Reading a Predicted Interface, One Mutant at a Time

The target is the Retrovirus-related Pol polyprotein from transposon TNT 1-94, from Dendrobium; the sequence shown may be one domain of it.

Target sequence: MKDKSMQQYLANIKLLVDSIASTGSNIDTEDVIIYILNGLPTSYNSFKTAIRTSLTPIDLDVLHALLCSEEINLQNEQQKESGIPTDTVALQAN

Starting binder sequence, the first current lead: PEELYEMLKNMSPEEFKKFLDSFDEPNDESFEILIKIIKVILAYGTIEFIQNNAPRIVKKFERIQKFREKKKKQ

A model of the two together, with the target as the first chain:
């Protein structure tokens, strides 16, 4: 299972949204945020709740940064017991 | 829309590639189906499905859209 590629996921979402926009359809930024959240696995449920309860419009650039940070946080939680040094990311890549 | 998602969700990566390849014929029906596919994938797709399939879908959509623009101008 891939354990990263949030960058790639967000880029792919943008490509799909841009394709629809080119047909003249409007897609609001809020809809894009919903699409991004819907695709996240259940390990992100707390993150999804935090974004959904923030009723204010969030910038996609901010959401991008928050998702990348959350990906790292979730990786760290799995390895919290070991006090993992920076060169142990390979354990996640298994 | 849910019917389309069920179909896409049940496809293997190889079946999905063959499905997209069948849209090499640029007609109005294929274009509408691809738009629906993109909307369904945005609404229901998982991170893994989108990462594996989105570039191929976008590439196919652009090919058909380019052909439709050429056809309309002629």
């Amino acid at each position: 299972m891939k354990d990263k590629s949030m960058q790639q996921y967000l880029a792919n979402i943008k490509l799909l949204v841009d394709s629809i926009a080119s047909t003249g359809s409007n897609i609001d930024t809020e809809d894009v945020i919903i699409y991004i959240l819907n695709g996240l696995p259940t390990s992100y449920n707390s993150f999804k709740t935090a974004i959904r309860t923030s009723l204010t419009p969030i910038d996609l650039d901010v959401l991008h940064a928050l998702l990348c940070s959350e990906e790292i946080n979730l990786q760290n939680e799995q390895q919290k017991e070991s006090g993992i040094p920076t060169d142990t990311v390979a354990l996640q890549a298994n | 829309p849910e019917e389309l998602y069920e179909m896409l969700k049940n496809m293997s990566p190889e079946e999905f590639k063959k499905f997209l390849d069948s849209f090499d014929e640029p007609n109005d029906e294929s274009f509408e189906i691809l738009i629906k596919i993109i909307k369904v994938i945005l609404a229901y797709g998982t991170i893994e499905f989108i990462q594996n399939n989105a570039p191929r879908i976008v590439k196919k959509f652009e090919r058909i859209q380019k052909f439709r623009e050429k056809k309309k101008k002629q």

Every structure here is computed, and every effect is read from a structure prediction model's interface score; nothing is measured, so whether any of these designs really binds is unknown.

1. Q: The first mutant is Gly45Met/Thr46Val/Glu48Met. Binder residues 45 and 46 sit in the loop between helices 3 and 4, where Gly45 lightly touches the target's Asn38 and Gly39 and Thr46 lightly touches Gly39. Glu48, early in helix 4, has no lasting contact with the target. Does adding nonpolar side chains here help?

A: The mutant ranks far worse, and the current lead stays. The model no longer places the binder reliably, so there are no new contacts to interpret. Bulk in a tight loop is a possible cause, but the three mutations are not separated.

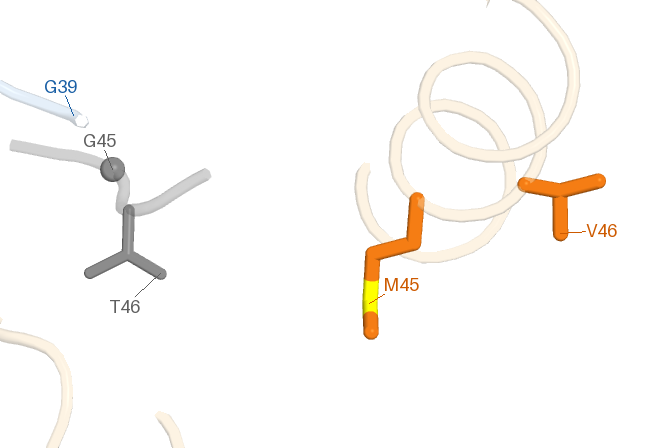
Thr46Val and Gly45Met laid onto the earlier design's pose, with old side chains gray, new ones orange and the target's Gly39 blue. These views use one predicted model apiece and draw its polar contacts as dashes; the text follows the consensus of the predictions, so the two can differ.

2. Q: Next comes Gln51Met alone. Gln51 is on helix 4 of the binder and lies against the target's Ser5 and Tyr9. What happens when this polar side chain becomes a nonpolar one of similar length?

A: Computed binding is essentially unchanged, and Gln51 stays in the current lead. Met51 keeps Ser5 and Tyr9 and adds contact with the target's Gln8. The likely reason for the tie is that a side chain of similar size covers much the same surface.

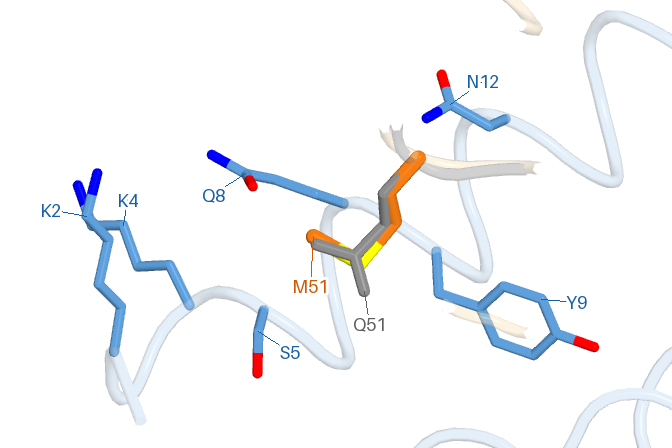
Gln51Met beside the target's Ser5, Gln8, Tyr9 and Asn12.

3. Q: The mutant Leu42Phe/Pro55Arg/Val58Lys changes three contact residues. Leu42, on helix 3, nestles among the target's Ile13, Leu16, Val17 and Tyr35. On helix 4, Pro55 meets Asn12 and Val58 meets Leu15 and Leu16. Can the binder take a larger ring and two positive charges?

A: It is far inferior by the score, so none of these mutations is carried forward. The predicted placement is lost, leaving no trustworthy contacts. Placing a charged lysine where Val58 met two leucines is a plausible cost, though the mutant cannot show which mutation does the damage.

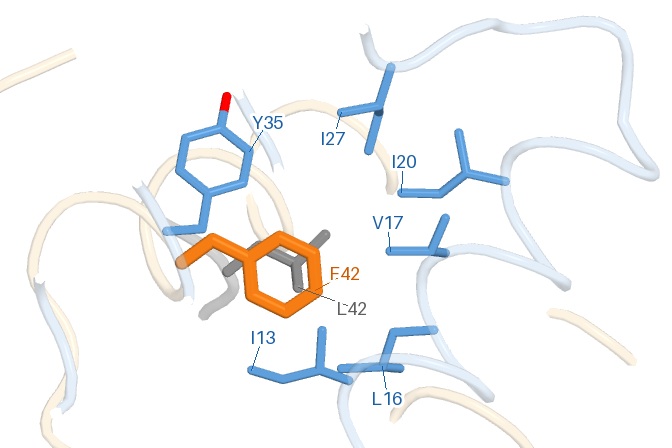
Leu42Phe beside the target's Ile13, Leu16, Val17 and Tyr35.

4. Q: Consider Ala43Ile/Glu48Leu/Gln51Tyr. Ala43, on helix 3, contributes a hydrogen bond from its backbone to the target's Asn38. Glu48 makes no lasting contact, and Gln51 rests on Ser5 and Tyr9. Do three larger or more nonpolar side chains strengthen the site?

A: No: this mutant is predicted to bind far more weakly, and the current lead is unchanged. The model cannot settle on a reliable arrangement. Added bulk may be hard to fit, but that is only an inference about the set as a whole.

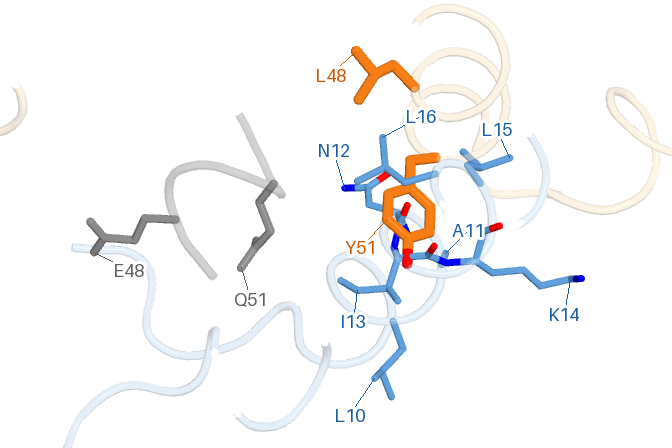
Gln51Tyr and Glu48Leu laid onto the earlier design's pose, near target residues including Asn12, Ile13 and Leu16.

5. Q: Tyr5Met is a single mutation on helix 1 of the binder, at a residue with no lasting target contact. Should it matter?

A: Hardly at all: the mutant ranks level with the current lead, which keeps Tyr5. Met5 does not touch the target either, and that absence of contact on both sides probably explains the flat result.

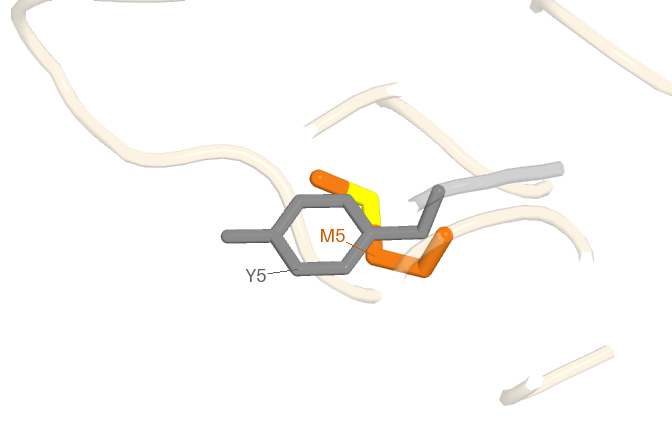
Tyr5Met, with no target residue close enough to be drawn.

6. Q: The mutant Ile38Val/Gln51His/Phe61Arg spans two helices. Ile38, on helix 3, covers the target's Leu16 and Ile20. On helix 4, Gln51 lies on Ser5 and Tyr9, while Phe61 lies on Ser19 and Thr23. Would new polar groups make up for lost nonpolar ones?

A: Computed binding goes down, and all three original residues stay. Val38 keeps both of its neighbors, but His51 makes only glancing contact with Ser5, Gln8, Tyr9 and Asn12. Arg61 gains hydrogen bonds to the backbone of Ser19 and to Ser22, yet loses Thr23; elsewhere, the binder's Ile50 loses Ile13. The weaker nonpolar contact may outweigh the new hydrogen bonds, with no single mutation identified as the cause.

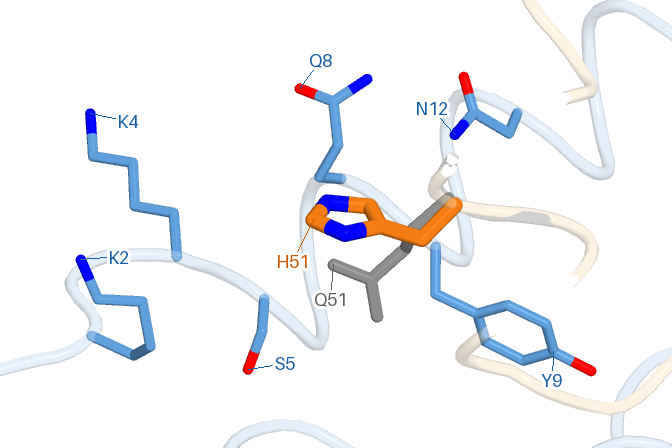
Gln51His beside the target's Ser5, Gln8, Tyr9 and Asn12.

7. Q: Now take Gly45Leu/Gln51His/Ile57Val. Gly45 lightly touches the target's Asn38 and Gly39 from the loop, Gln51 meets Ser5 and Tyr9, and Ile57, on helix 4, meets Leu16. Does this combination fare better?

A: It ranks worse than the current lead, so nothing is adopted. Yet His51 now contacts Lys4, Ser5, Gln8 and Tyr9 and makes hydrogen bonds to the backbone of Ser5 and Tyr9. Leu45 and Val57 keep their old neighbors, while the binder's Pro55 loses Asn12. These contacts do not clearly explain the drop.

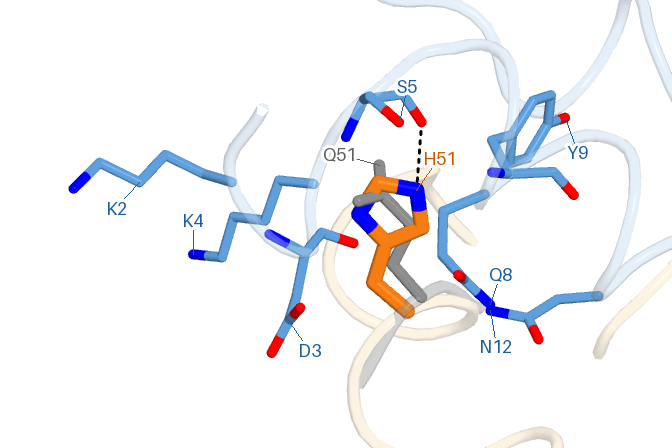
Gln51His beside the target's Lys4, Ser5, Gln8 and Tyr9.

8. Q: In Leu42Asp/Gln51Phe/Gln65Ser, a nonpolar residue becomes charged, a polar one becomes aromatic and a long one becomes short. Leu42 sits among the target's Ile13, Leu16, Val17 and Tyr35, Gln51 on Ser5 and Tyr9, and Gln65, late in helix 4, hydrogen-bonds to Ser22. What should we expect?

A: The score falls a long way, and the current lead stands. No dependable placement remains to be read. A negative charge in Leu42's nonpolar surroundings is a likely contributor, but the other two mutations may also share the blame.

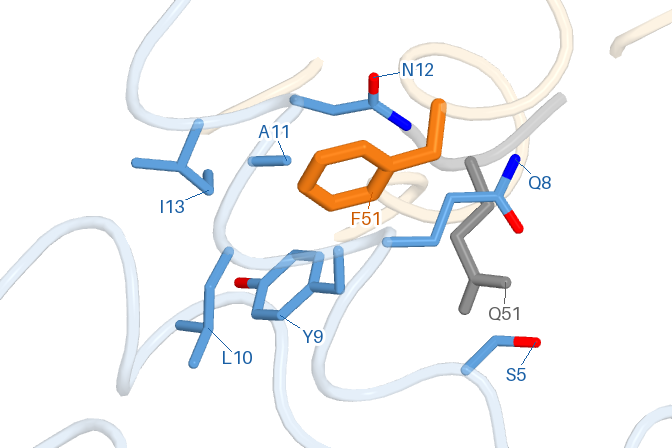
Gln51Phe laid onto the earlier design's pose, near the target's Ser5, Gln8, Tyr9 and Asn12.

9. Q: Leu42Asn/Glu48Gln/Ala54Val revisits position 42 with an uncharged polar residue. Leu42's neighbors are still Ile13, Leu16, Val17 and Tyr35. Glu48 has no lasting contact, and Ala54, on helix 4, touches Asn12 and Leu16. Is removing the charge enough?

A: It is not: the mutant ranks far lower, and the current lead remains. Once again the modelled binding arrangement is unreliable. Asparagine's polarity probably suits this greasy patch poorly, although Ala54Val or Glu48Gln could also contribute.

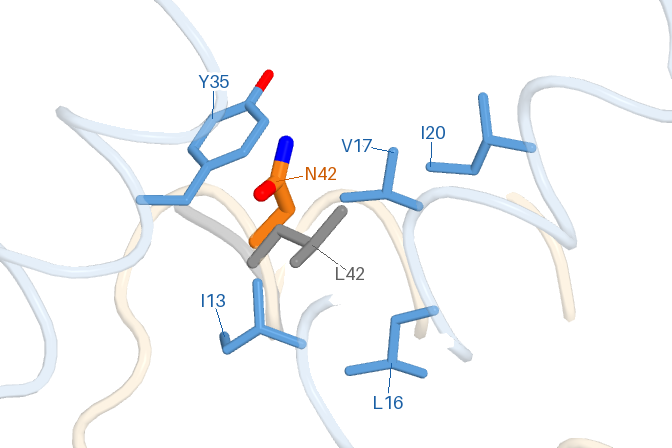
Leu42Asn laid onto the earlier design's pose, near the target's Ile13, Leu16, Val17 and Tyr35.

10. Q: Ile47Met is a single mutation at the start of helix 4. Ile47 rests on the target's Tyr9, and its backbone hydrogen-bonds to the backbone of Gly39. What might a longer, unbranched nonpolar side chain do?

A: The mutant is predicted to bind more tightly and becomes the current lead, so Met47 is carried forward. Met47 keeps Tyr9 and the backbone bond and adds the target's Met6 and Pro41. Among its neighbors, the binder's Ala43 now meets Tyr35, and Ile50 trades Ile13 for Asn12 and Leu16. The gain likely comes from the longer side chain covering more nonpolar surface.

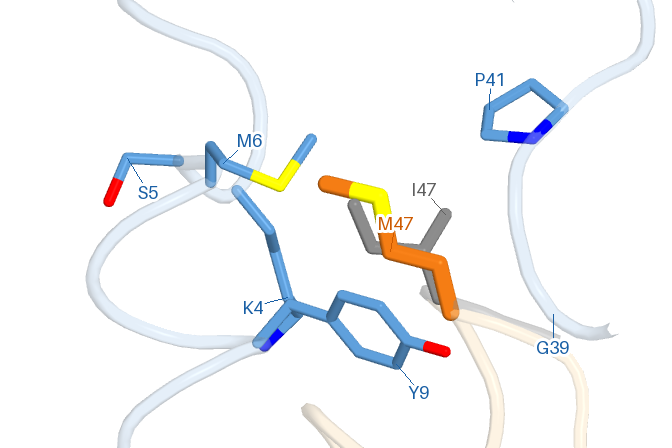
Ile47Met beside the target's Met6, Tyr9, Gly39 and Pro41.

11. Q: On this new lead, Phe61Gln replaces an aromatic ring on helix 4 with a polar side chain. Phe61 lies against the target's Ser19 and Thr23. Is the ring essential?

A: Apparently not: the mutant scores about the same, and Phe61 is retained. Gln61 hydrogen-bonds to Ser19 but gives up the contact with Thr23, and the binder's Asn52 loses its hydrogen bond to Lys4. The new polar contact may roughly offset the lost nonpolar one.

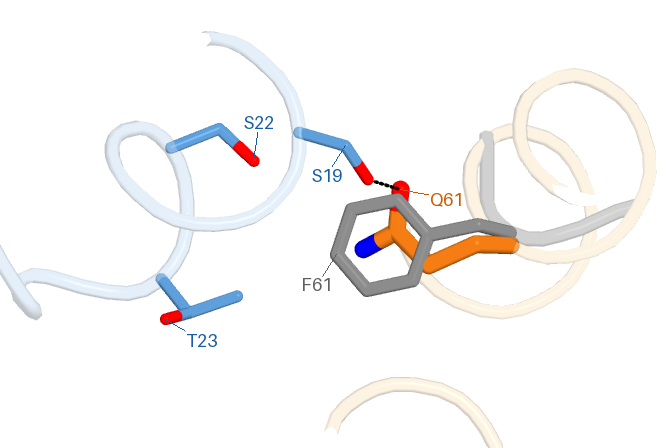
Phe61Gln beside the target's Ser19, Ser22 and Thr23.

12. Q: Pro55Ser trades a ring for a small polar side chain on helix 4. Pro55 sits against the target's Asn12. Does the smaller residue cost anything?

A: There is no real change in the predicted ranking, and Pro55 stays. Ser55 only grazes Asn12, while the backbone of the binder's Ile50 gains a hydrogen bond to that same residue. Gln51 and Asn52 both lose contacts with Lys4. Small gains and losses may balance here.

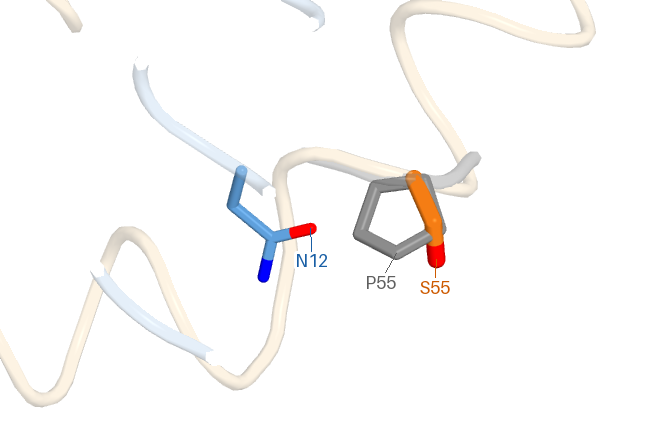
Pro55Ser beside the target's Asn12.

13. Q: The mutant Leu42Phe/Gly45Ala/Phe61Leu swaps nonpolar residues and adds a small side chain in the loop. Leu42 meets the target's Ile13, Leu16, Val17 and Tyr35, Gly45 brushes Gly39, and Phe61 covers Ser19 and Thr23. Does a ring at 42 find more to hold?

A: It does find more, but the mutant only matches the current lead, which is kept. Phe42 retains every old neighbor and adds Ile27 and Val32, Ala45 still brushes Gly39, and Leu61 loses Thr23. Elsewhere, Lys39 gains a hydrogen bond to Ser25, while Ile38 and Ile50 each lose Leu16. A larger nonpolar side chain appears tolerable at 42 in this setting, though these contacts do not isolate its effect.

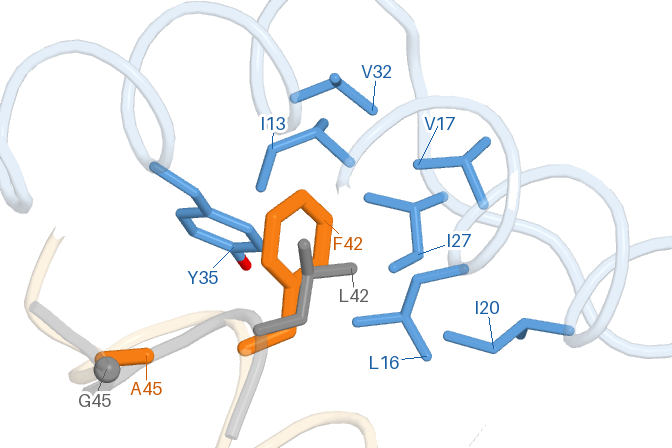
Leu42Phe and Gly45Ala beside the target's Ile13, Leu16, Ile27, Val32 and Tyr35.

14. Q: Phe31Trp/Leu42Phe/Ile50Met keeps all three positions nonpolar. Phe31, on helix 3, touches the target's Thr23; Leu42 has its usual four neighbors; Ile50, on helix 4, touches Tyr9, Asn12 and Leu16. Is nonpolar character sufficient?

A: Not in this combination, which is far inferior by the score and leaves the current lead in place. The predicted placement breaks down. Size and shape may matter as well as polarity, but the failure cannot be assigned to one mutation.

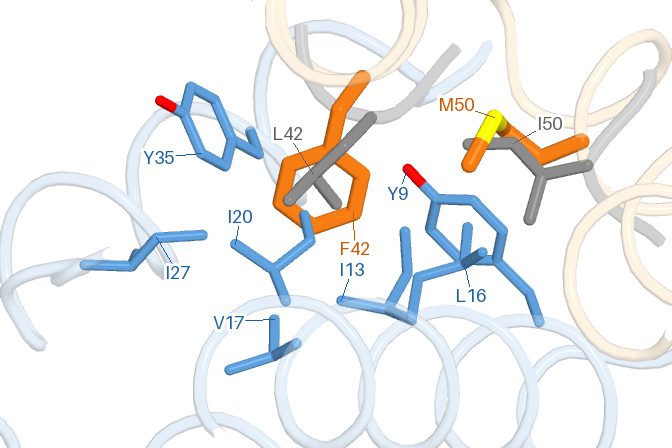
Leu42Phe and Ile50Met beside the target's Tyr9, Ile13, Leu16 and Tyr35.

15. Q: Ile38Lys/Met47Glu/Gln51Met puts two charges into the interface. Ile38 covers the target's Leu16 and Ile20. Met47 reaches Met6, Tyr9 and Pro41 and keeps its backbone bond to Gly39. Gln51 contacts Lys4, Gln8 and Tyr9 and hydrogen-bonds to the backbone of Ser5. Can charge work here?

A: Computed binding drops sharply, and the current lead keeps all three residues. Lys38 still touches Leu16 and Ile20 and gains hydrogen bonds to Ser19, but Glu47 loses Met6 and Pro41. Met51 touches Ser5, Gln8 and Tyr9, and its backbone bonds to Asn12. The likely cost is charge placed against nonpolar surface, though the shares of Lys38 and Glu47 are unknown.

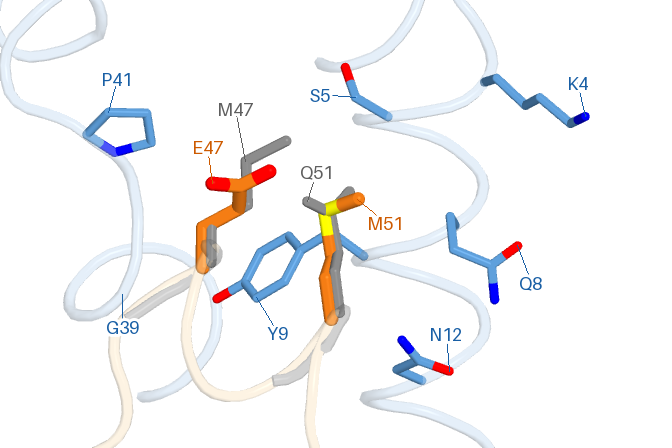
Met47Glu and Gln51Met beside the target's Ser5, Gln8, Tyr9 and Pro41.

16. Q: Pro1Ser/Lys39Arg/Gln51Asn makes conservative changes. Pro1, at the binder's start, touches nothing on the target. Lys39, on helix 3, lies on Ile20, and Gln51 has the contacts just described. Can small polar adjustments matter?

A: This mutant ranks higher and becomes the current lead, carrying all three mutations forward. Arg39 keeps Ile20 and gains a hydrogen bond to Ser25. Asn51 hydrogen-bonds to Asn12 and to the backbone of Ser5 and Tyr9, while its own backbone bonds to Gln8. The added polar contacts plausibly help, but the gain belongs to the set.

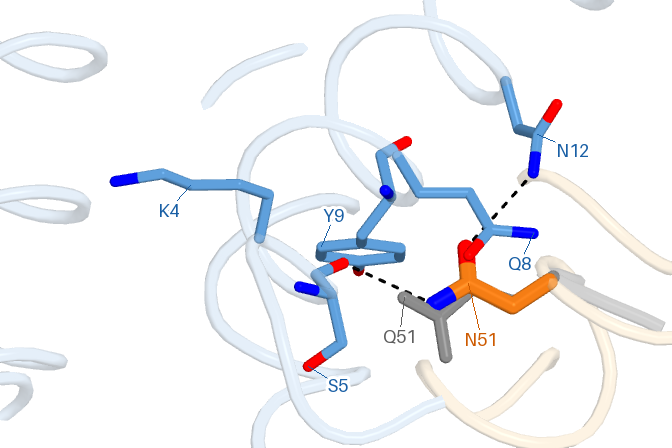
Gln51Asn beside the target's Ser5, Gln8, Tyr9 and Asn12.

17. Q: Ile38Thr/Ala43Ile/Asn51Asp builds on that lead. Ile38 now touches the target's Leu16, Ser19 and Ile20, Ala43 touches Tyr35, and Asn51 has its network around Tyr9 and Asn12. Is aspartate, so close to asparagine in size, a fair substitute?

A: The combination ranks worse, so Ile38, Ala43 and Asn51 remain. Asp51 keeps Tyr9 and the hydrogen bond to Asn12 but loses its bonds to Ser5, Gln8 and the Tyr9 backbone. Thr38 loses Ser19, Ile43 still meets Tyr35, and Arg39 loses its bond to Ser25. The negative charge at 51 may be a poor match, but the three effects are entangled.

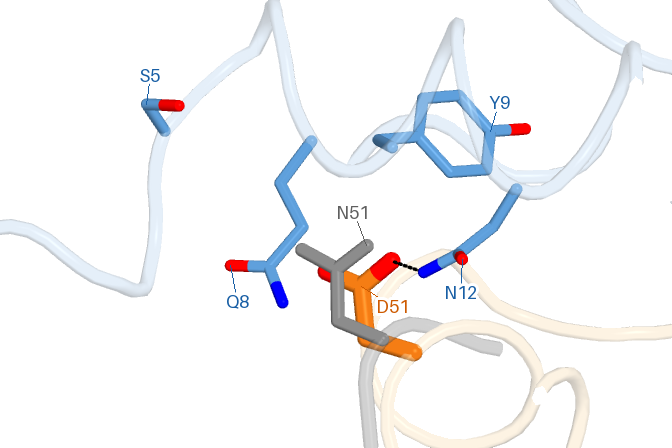
Asn51Asp beside the target's Ser5, Gln8, Tyr9 and Asn12.

18. Q: Phe23Ile/Ala43Met/Glu62Gln changes one residue at the interface and two away from it. Ala43, on helix 3, rests on the target's Tyr35; Phe23, in a loop, and Glu62, on helix 4, have no lasting target contact. Does a long, flexible side chain suit position 43?

A: The mutant is superior by the score and becomes the current lead with all three mutations. Met43 still meets Tyr35, and residues 23 and 62 still touch nothing on the target. More nonpolar surface against Tyr35 may help, but the contacts alone do not explain the gain or divide the credit.

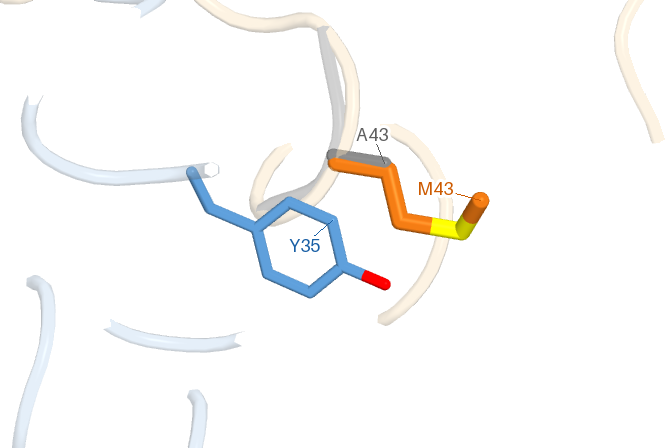
Ala43Met beside the target's Tyr35.

The best design overall is this Phe23Ile/Ala43Met/Glu62Gln mutant, which also carries Ile47Met, Pro1Ser, Lys39Arg and Gln51Asn. It is predicted to bind far more tightly than the starting design.

Final binder sequence: SEELYEMLKNMSPEEFKKFLDSIDEPNDESFEILIKIIRVILMYGTMEFINNNAPRIVKKFQRIQKFREKKKKQ

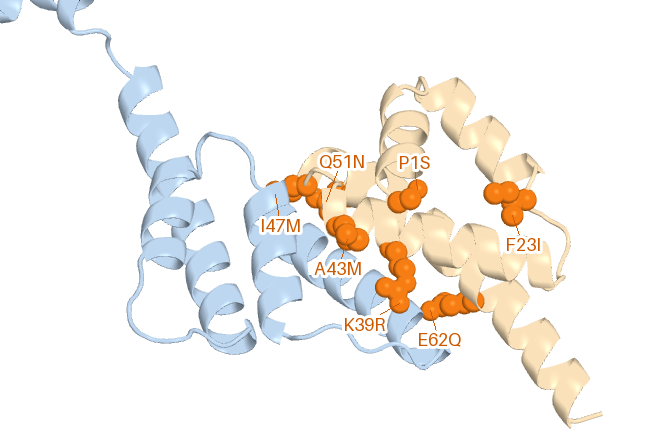
The whole final complex, with the target pale blue, the binder pale orange and the side chains that differ from the start shown as orange spheres.

What does this target want from a binder? The predictions favor two helices that present a nonpolar core with polar contacts around it. At the core, binder residue 42 meets the target's Ile13, Leu16, Val17 and Tyr35. Leucine serves well there and phenylalanine can be tolerated, while the mutants with aspartate or asparagine fail badly, always in company. Nonpolar residues at 38 and 50 also cover this region, and isoleucine is the safest choice tested at each.

Position 47 offers the clearest lesson, because Ile47Met is tested alone: a long, flexible nonpolar side chain is favored near Met6, Tyr9 and Pro41. Methionine at 43, facing Tyr35, belongs to a successful set, but its own share is unproven.

Around the core, asparagine at 51 and arginine at 39 are favored together for their polar contacts. Position 51 also accepts methionine when tested alone, whereas its aromatic and aspartate versions appear only in losing combinations. Positions 55 and 61 look forgiving: serine and glutamine, respectively, cost little.

The predictions advise against charges facing the nonpolar patch, and they urge caution with bulky changes in the loop at 45 and 46. Both warnings rest on combined mutations, so they are best treated as leads to test one at a time.